An antibody Fv against a helix-turn-helix transcriptional regulator

The starting design was an antibody Fv modelled against a helix-turn-helix transcriptional regulator from Actinomycetes, possibly one domain of a larger protein. Nothing was measured at the bench: the structures and the effect of every change came from computation.

Target: MPVSPDLSAPTVDLHTAADVLGIGRSTAYKLASAGDFPAKVIRAGRRYRVVSADLRRLISVDDAA

Starting design: VH: QVQLVQSGAEVKKPGSSVKVSCKASGGTFGEDAVSWVRQAPGQGLEWMGWIIAAFGVTNYAQKFQGRVIITADESSNTAYMELNSLKSEDTAVYYCAKDEELRDSTNPGSITYAMDIWGQGTMVTVSS VL: DIVLTQTPLSLPVSLGDQASISCRSSQSLLHSNGNTYLHWYLQKPGQSPKLLIYKVSNRASGVPDRFSGSGSGTDFTLKISRVEAEDLGVYFCSQDVGLDSLTFGAGTKLELK

Folding the sequences together gives this model.
């Protein structure tokens, strides 16, 4: 897998976060709206954004493991 | 900016169904919600439901639950609202409205979306 | 359901007047995320509604600065500092605090005396 997504912005849209985590998009929306998404989410109207720092922490789970 | 173009006026008999279309032109729906809002003659606005096709999510107003079906076809950039078991009180103009990203100059990191793009409306008349 | 009560239902004005429209909700419109989901729309005769103000006080694109919104919790106000002819029509407040609920006030008709 050659390239990690660019997570340098403070937040990313929900579909990007879902792709990074390998979660289906409809499942991602259900999790976000229920408060159960693995990374911190911010509600923006009827859409969700994901806090990039939190997402980076999740995908950087220890290589040594 | 995207524009929403709705299907033409319809005259229906009580007990029948109507399906109104709402096509995005000059852009796509993307991941934005599309809402359906109606207005009976001389009356106020009444929300019916919304869809985000990209996430496969719909929500319906409780008043219309069981009578309304909102769908979308992403390949044609078209949303649909079907209202079943029509009654005379369903006579109204039916609008689609798309959420649009809005800039908040007081908090630049606070992206939001609201119904900023509206279709021209579709008159549906239900009479015997 | 969250009920929005607008007053007055009809507001006759002369051009150049200040106008003030109230919207009161049956429940707080403040979400736990700190946002207040109260919006204002204008519908001119024969036209679709247009968004004027979102989240209490933010003007939508192209909306003149004579329009201002204020309020918190359950009590909200739309003001027009100097009414112009193009401002005439029906004003609606709306809320979408929950994802499965969106309601509108009954409207306030701004009309010439």
């Amino acid at each position: 897998m050659p390239v990690s997504p660019d997570l340098s912005a403070p937040t990313v849209d929900l579909h990007t976060a879902a792709d990074v985590l390998g979660i289906g998009r409809s499942t991602a929306y259900k999790l976000a709206s229920a408060g159960d998404f693995p990374a911190k989410v911010i509600r923006a109207g009827r859409r969700y954004r994901v806090v990039s720092a939190d997402l980076r922490r999740l995908i950087s789970v220890d290589d040594a493991a | 900016q995207v524009q929403l173009v709705q299907s033409g006026a319809e005259v229906k008999k009580p007990g029948s169904s109507v399906k109104v279309s709402c096509k995005a032109s000059g852009g796509t729906f993307g991941e934005d919600a599309v809402s359906w809002v109606r207005q009976a003659p001389g009356q106020g606005l009444e929300w019916m439901g919304w869809i985000i096709a990209a996430f496969g999510v719909t929500n319906y107003a409780q008043k219309f639950q069981g009578r309304v079906i909102i769908t979308a076809d992403e390949s044609s950039n078209t949303a649909y609202m079907e209202l079943n078991s029509l009654k005379s009180e369903d006579t109204a103009v039916y609008y689609c409205a798309k959420d649009e990203e809005l800039r908040d100059s007081t908090n630049p990191g606070s992206i939001t979306y609201a119904m900023d793009i509206w279709g021209q409306g579709t008159m549906v008349t239900v009479s015997s | 359901d969250i009920v929005l009560t607008q007053t007055p239902l009809s507001l006759p004005v002369s051009l150049g007047d200040q106008a003030s429209i109230s919207c009161r909700s049956s429940q707080s419109l403040l979400h736990s995320n700190g946002n207040t989901y109260l919006h204002w729309y204008l519908q001119k005769p024969g036209q679709s509604p247009k968004l004027l103000i979102y989240k209490v006080s933010n003007r939508a694109s192209g909306v003149p600065d004579r329009f201002s919104g204020s309020g918190s919790g359950t009590d909200f106000t739309l003001k027009i500092s100097r009414v112009e002819a193009e401002d005439l029509g029906v004003y609606f407040c709306s809320q979408d605090v929950g994802l499965d609920s969106l309601t509108f006030g009954a409207g306030t008709k701004l009309e010439l005396k």

Binder residues carry H: for the heavy chain or L: for the light chain, and target residues have no prefix. Numbering is sequential along each chain and follows no antibody scheme.

The Fv sat across a helical face of the target and an adjoining arginine-rich stretch of strand and loop. On the helices, H:Phe55 of CDR-H2 lay against Leu14, His15, Arg25 and Tyr29, with H:Trp50, H:Ile52 and H:Val57 also gathered at Tyr29. In CDR-H1, H:Glu31 and H:Asp32 formed salt bridges with Arg47, and H:Glu31 hydrogen-bonded to His15 while lying close to the like-charged Asp13.

Arg46, in the loop, paired with H:Asp99 and L:Asp96. On the flanking strands, CDR-H3 placed H:Tyr113 against Ala44 and Arg47 and H:Ile111 against Arg49, while the light chain surrounded Arg43. Each variant was built on and compared with the best design so far, called the reference, which at first was this starting design.

Variant 1 combined H:Phe55 to Thr, H:Tyr113 to Ser and L:Val97 to Gln. Predicted affinity decreased sharply. The phenylalanine had covered the helical patch, the tyrosine had rested on Ala44 and Arg47, and L:Val97 had made a backbone hydrogen bond to Arg43. The variant could not be placed reliably on the target, so its new contacts were unknown. Trading both aromatic rings for small polar groups probably removed much of the packing surface, although no single substitution could be blamed.

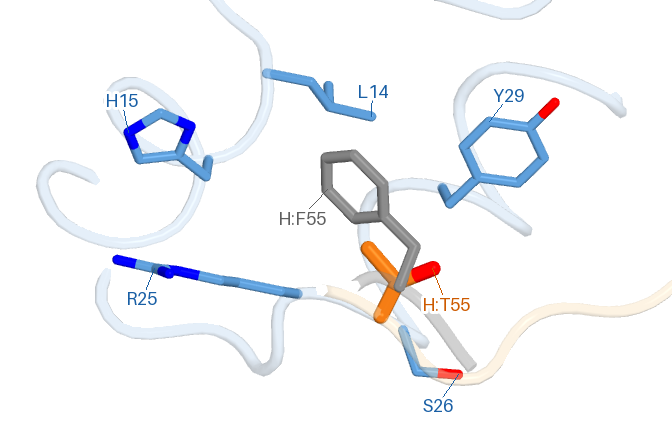
H:Phe55 to Thr beside Leu14, His15, Arg25, Ser26 and Tyr29, with the old side chain in gray, the new one in orange and target residues in blue. In every panel, a dashed line is a polar contact in that particular model; the text goes by what most predictions agree on, which may be fewer bonds.

Variant 2 changed only H:Asp32 to Arg, and was a far poorer predicted binder. The CDR-H1 aspartate had formed a salt bridge with Arg47, and without it no dependable binding arrangement emerged. Reversing the charge presumably replaced attraction with repulsion, while also putting a much longer side chain in the same space.

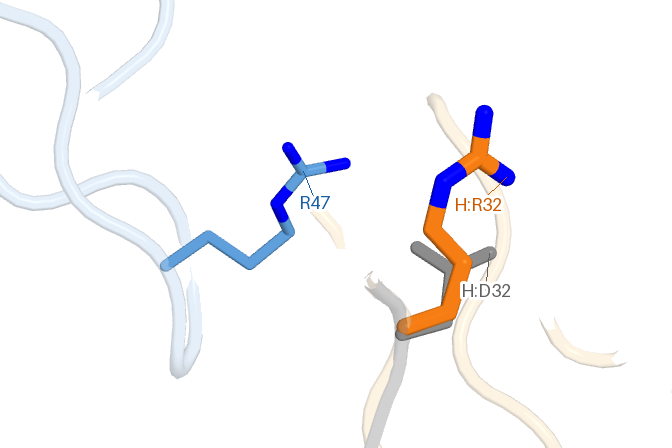
H:Asp32 to Arg, shown with Arg47.

Variant 3 made the substitutions H:Phe55 to Asn, H:Tyr113 to Gln and L:Asn33 to Asp. The result was a large decrease in predicted affinity, with no trustworthy model of the complex. L:Asn33 in CDR-L1 had only grazed Arg43, and an acid there might have complemented that charge. Any such benefit was hidden, plausibly because small amides could not replace the broad ring surfaces lying on the helices and on Ala44 and Arg47.

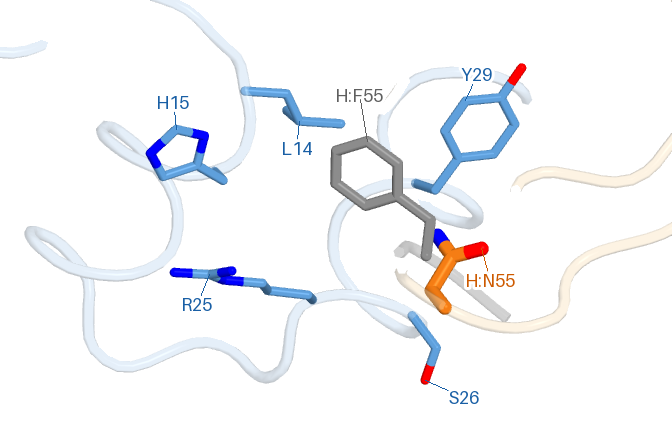
H:Phe55 to Asn, overlaid on the earlier design's pose, with Leu14, His15, Arg25, Ser26 and Tyr29.

In variant 4, H:Asp32 to Gln came with L:Tyr37 to Phe and L:Leu102 to Arg. This was a much poorer predicted binder, and its position on the target was uncertain. Glutamine removed the charge that had paired with Arg47. Phenylalanine kept the ring that had lain against Arg43 but dropped its hydroxyl, and arginine put a positive charge where leucine had brushed Arg46. A worse electrostatic match to the target's arginines was a reasonable explanation, though the effects were not separated.

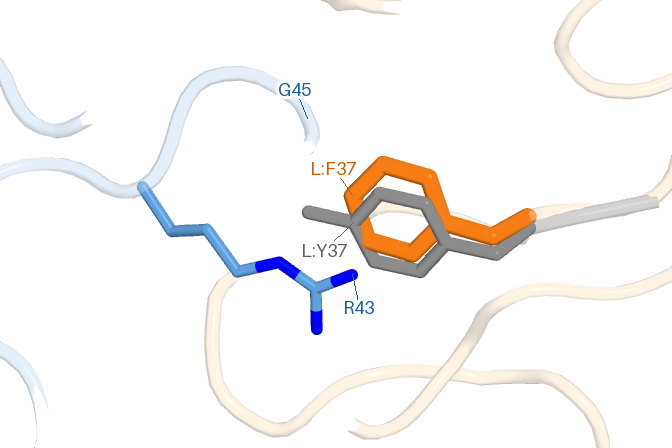
L:Tyr37 to Phe, superimposed on the earlier design's pose, near Arg43 and Gly45.

Variant 5 carried one substitution, H:Thr112 to Gly. Predicted affinity fell steeply, and the bound orientation became unreliable. The threonine had made only marginal contact with Ala44 and Gly45, so contacts alone did not explain the result. It sat in CDR-H3 between H:Ile111 and H:Tyr113, and the extra backbone freedom of glycine may have unsettled both neighbours.

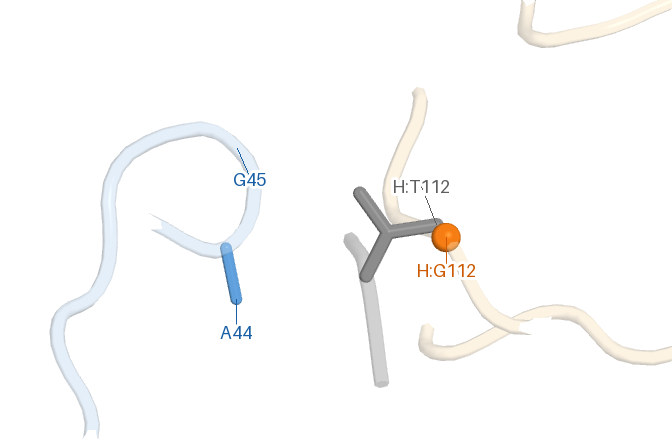
H:Thr112 to Gly, laid over the earlier design's pose, with Ala44 and Gly45.

Variant 6 changed L:Leu99 to Val in CDR-L3. Predicted affinity increased, and this became the reference. Valine packed against Arg43, Arg46 and Tyr48 just as leucine had, a setting that suits a nonpolar group because arginines have long aliphatic stems. The new contacts appeared elsewhere: H:Phe55 formed a backbone-to-backbone hydrogen bond with Ser26, and H:Val57 packed against the same residue. In this background, the shorter side chain may have let the Fv settle a little differently on the helices.

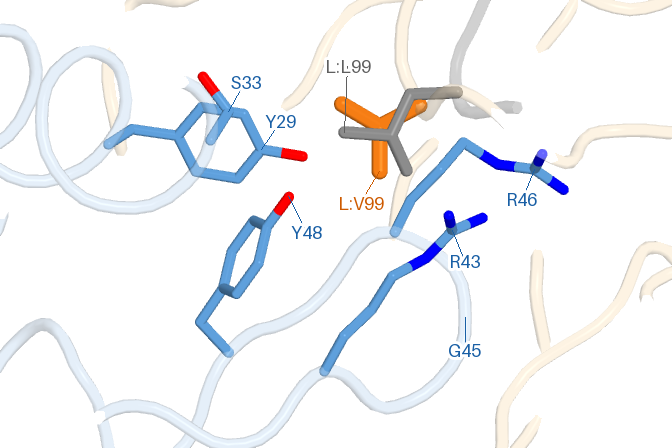
L:Leu99 to Val among Tyr29, Ser33, Arg43, Gly45, Arg46 and Tyr48.

Variant 7 introduced H:Gly30 to Asp, H:Ile52 to Lys and H:Ala54 to Ser. It was a better predicted binder, and all three were carried forward. Where glycine had made no lasting contact, H:Asp30 formed a salt bridge with Arg47, despite lying near Asp13. H:Lys52 kept the isoleucine's packing on Tyr29 and added hydrogen bonds to that residue and to the Arg46 backbone, as a long hydrocarbon stem with an amine tip can. H:Ser54 hydrogen-bonded to His15, whereas alanine had merely skimmed Arg25.

Nearby, H:Glu31 gave up its salt bridge with Arg47 but gained packing on Asp13 and hydrogen bonds to the backbone of Leu14 and His15. Packing of H:Ala33 on Arg46 and H:Trp50 on Tyr29 was lost. The new polar network seemed to outweigh these losses, though the credit belonged to the set as a whole.

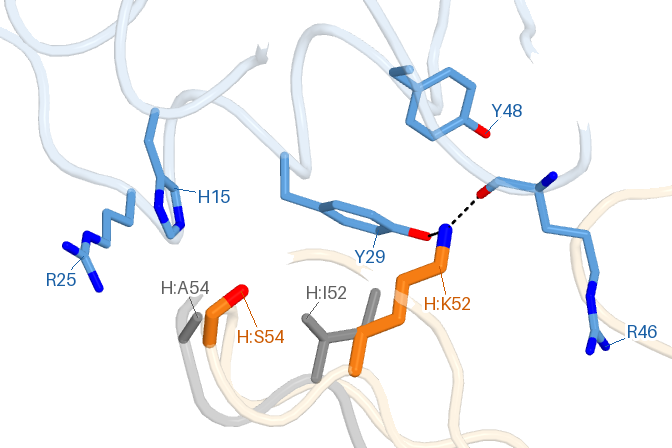
H:Ile52 to Lys and H:Ala54 to Ser with His15, Arg25, Tyr29, Arg46 and Tyr48.

Variant 8 brought together H:Ser110 to Asp, L:Gly98 to Asn and L:Val99 to Leu. Predicted affinity increased again, making this the new reference. H:Asp110, like the serine before it, had no persistent target contact, and L:Asn98 stayed at the fringe of Arg43. The restored leucine met the same Arg43, Arg46 and Tyr48, while H:Asp99 gained packing against Arg46. These small differences did not clearly explain the improvement. Added negative charge near a basic surface may have helped, and valine at L:99 was evidently not required in this background.

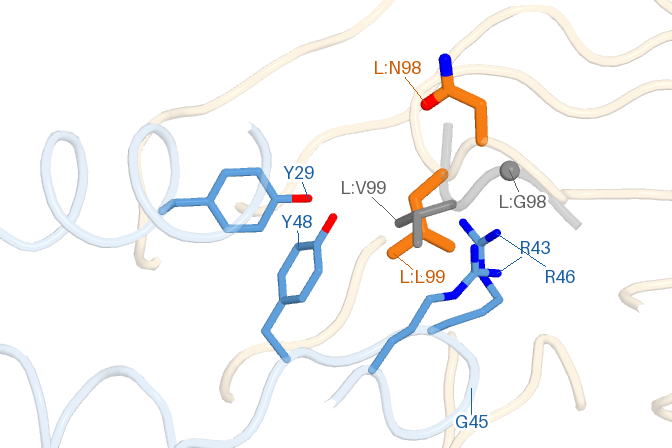
L:Val99 to Leu and L:Gly98 to Asn near Tyr29, Arg43, Gly45, Arg46 and Tyr48.

Variant 9 comprised H:Val57 to Lys, H:Glu100 to Gly and L:Asp100 to Asn. Predicted affinity was essentially unchanged, so the reference stayed. Lysine packed on Tyr29 as valine had, and neither of the other positions engaged the target before or after. Unless opposing effects cancelled, acids without a direct partner mattered little here, which argued against net charge alone as the explanation for variant 8.

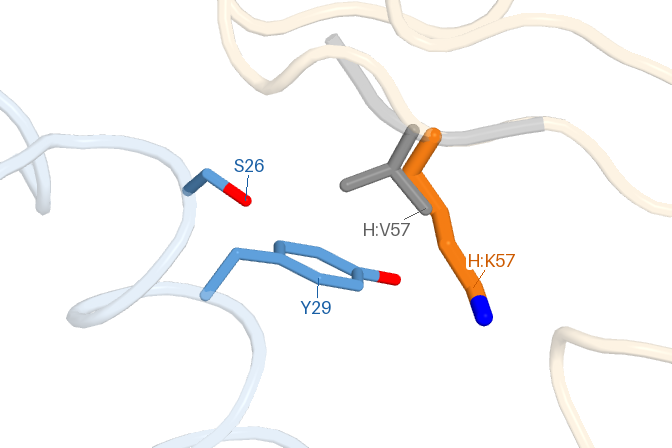
H:Val57 to Lys next to Ser26 and Tyr29.

Variant 10 changed H:Gly56 to Asp. It was about as good a predicted binder as the reference and was not adopted. Although this CDR-H2 position lay between residues that touched Tyr29, neither glycine nor aspartate kept any contact with the target. The added carboxylate apparently had nothing to pair with.

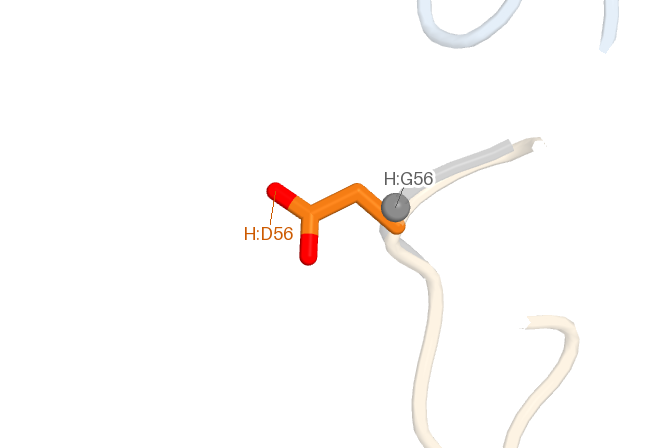
H:Gly56 to Asp, with no target residue near enough to be drawn.

Variant 11 paired H:Val57 to Pro and H:Ile111 to Leu with L:Leu99 to Asn. A steep decrease in predicted affinity followed, and no reliable complex was obtained. The original residues had packed on Tyr29, on Arg49, and on Arg43, Arg46 and Tyr48, respectively. Proline could have distorted CDR-H2, leucine altered the branching beside Arg49, and asparagine put a polar amide in a site that had accommodated nonpolar groups. Any of these might have contributed.

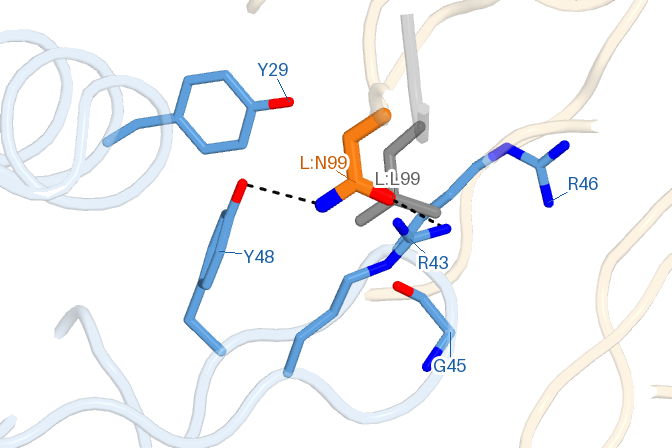
L:Leu99 to Asn with Tyr29, Arg43, Gly45, Arg46 and Tyr48.

For variant 12, the substitutions were H:Asp99 to Asn, H:Tyr113 to Gln and L:Leu99 to Ile. It was a far poorer predicted binder, without a credible bound structure. Asparagine kept the aspartate's shape but could not form its salt bridge with Arg46. H:Tyr113 had packed on Ala44 and Arg47 and made backbone-to-backbone hydrogen bonds with Ala44 and Arg46; glutamine could in principle keep those bonds, but lacked the ring. Isoleucine looked the mildest change, though it was not tested alone.

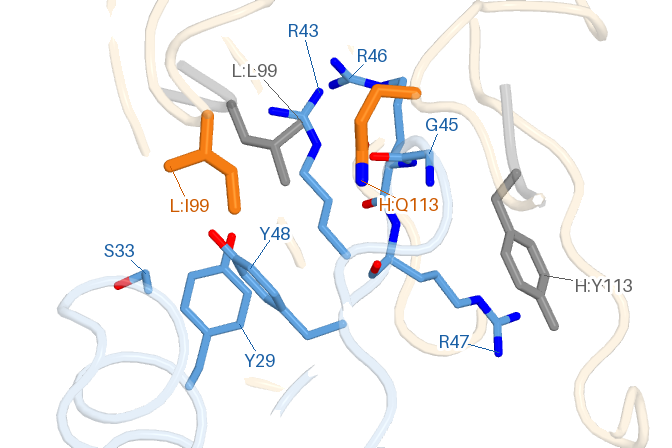
H:Tyr113 to Gln and L:Leu99 to Ile, overlaid on the earlier design's pose, with Tyr29, Ser33, Arg43, Gly45, Arg46, Arg47 and Tyr48.

Variant 13 contained H:Ser35 to Tyr, L:Tyr37 to Leu and L:Leu99 to Lys. Predicted affinity decreased greatly. H:Tyr35 packed against and hydrogen-bonded to Arg46, which serine had scarcely reached. However, L:Leu37 lost the tyrosine's contact with Arg43, and L:Lys99 only grazed Arg43 in place of the leucine's broad packing, perhaps repelled by the arginines. H:Asp99 also stopped packing on Arg46, and the hydrogen bonds from H:Glu31 to His15 and H:Lys52 to Tyr29 disappeared. The local gain seemed too small to offset losses across the interface.

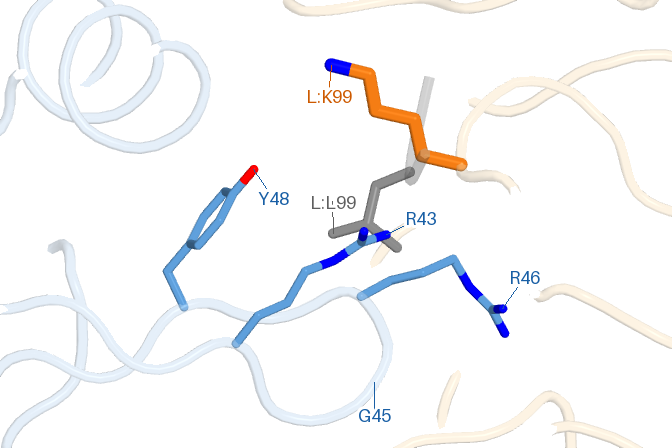
L:Leu99 to Lys beside Arg43, Gly45, Arg46 and Tyr48.

Variant 14 joined H:Glu31 to Leu with H:Phe55 to Asn and H:Ala114 to Ser. This proved a much poorer predicted binder, and its placement was indeterminate. The glutamate had nestled against Asp13, Leu14, His15 and Arg47, hydrogen-bonding to His15 and to the backbone of Leu14 and His15. A leucine side chain cannot form such bonds, so relieving the like-charge contact with Asp13 probably came at a high price. The simultaneous loss of the phenylalanine ring confounded that reading, while H:Ala114 had been only at the edge of Arg46.

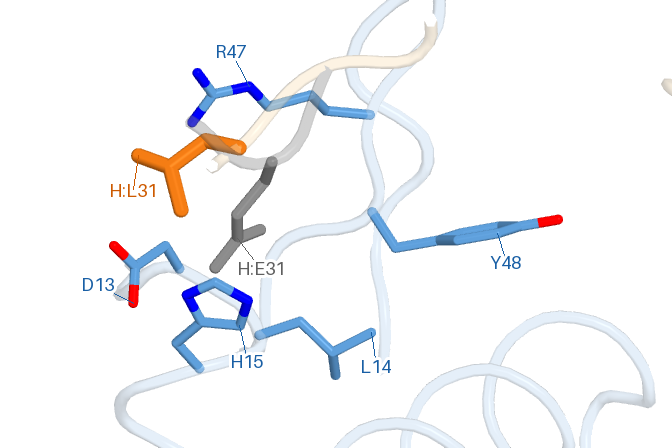
H:Glu31 to Leu, superimposed on the earlier design's pose, with Asp13, Leu14, His15, Arg47 and Tyr48.

Variant 15 combined H:Phe55 to Leu, L:Tyr37 to Phe and L:Asp96 to Tyr. Predicted affinity dropped by a wide margin. H:Leu55 still packed on Arg25 and Tyr29 but no longer reached Leu14 or His15, and the hydrogen bonds from H:Lys52 to Tyr29 and H:Ser54 to His15 were lost. L:Phe37 kept the contact with Arg43 and added Gly45. L:Tyr96 retained the backbone hydrogen bond to Arg43, but exchanged salt bridges with Arg43 and Arg46 for packing on Gly45 and Arg46. H:Ala33 regained Arg46, and L:Asn33 bonded to the Arg43 backbone. These additions apparently could not make up for the missing charge pairs and the thinner cover on the helices.

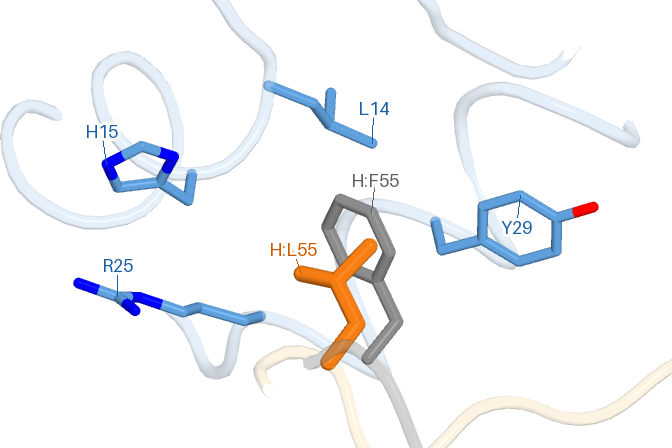
H:Phe55 to Leu against Leu14, His15, Arg25 and Tyr29.

The best design overall was variant 8, a far better predicted binder than the start, with a confidently modelled interface. It carried H:Gly30 to Asp, H:Ile52 to Lys, H:Ala54 to Ser, H:Ser110 to Asp and L:Gly98 to Asn, with L:99 back at leucine. In its model, H:Trp50 again lay against Tyr29, and H:Thr112 hydrogen-bonded to the Gly45 backbone.

Final design: VH: QVQLVQSGAEVKKPGSSVKVSCKASGGTFDEDAVSWVRQAPGQGLEWMGWIKASFGVTNYAQKFQGRVIITADESSNTAYMELNSLKSEDTAVYYCAKDEELRDSTNPGDITYAMDIWGQGTMVTVSS VL: DIVLTQTPLSLPVSLGDQASISCRSSQSLLHSNGNTYLHWYLQKPGQSPKLLIYKVSNRASGVPDRFSGSGSGTDFTLKISRVEAEDLGVYFCSQDVNLDSLTFGAGTKLELK

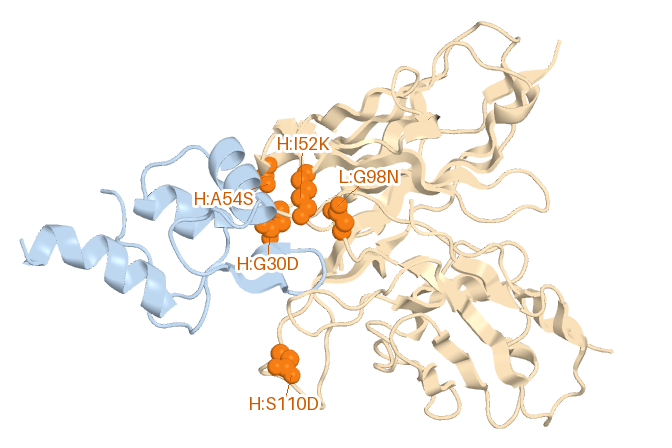
The whole final complex, with the target in pale blue, the binder in pale orange and the side chains that differ from the start as orange spheres.

Taken together, the predictions favored acids placed directly against the target's arginines: H:Asp30 and H:Asp32 at Arg47, H:Asp99 at Arg46, and L:Asp96 at Arg43 and Arg46. Acids without a partner, such as H:Asp56, offered no clear benefit. Along the same stretch they favored aromatic rings at H:113 and L:37, threonine over glycine at H:112, and a nonpolar leucine or valine at L:99 against Arg43, Arg46 and Tyr48.

On the helices, the predictions favored phenylalanine at H:55, spanning Leu14, His15, Arg25 and Tyr29, surrounded by hydrogen-bonding side chains: H:Glu31 and H:Ser54 at His15, and H:Lys52 at Tyr29. Position H:57 accepted either valine or lysine. The clearest things to avoid were arginine at H:32 and glycine at H:112, each tested alone. On the weaker evidence of combined substitutions, the predictions also disfavored replacing the aromatic rings with smaller side chains, neutralizing the paired acids, and putting a polar or positive group at L:99.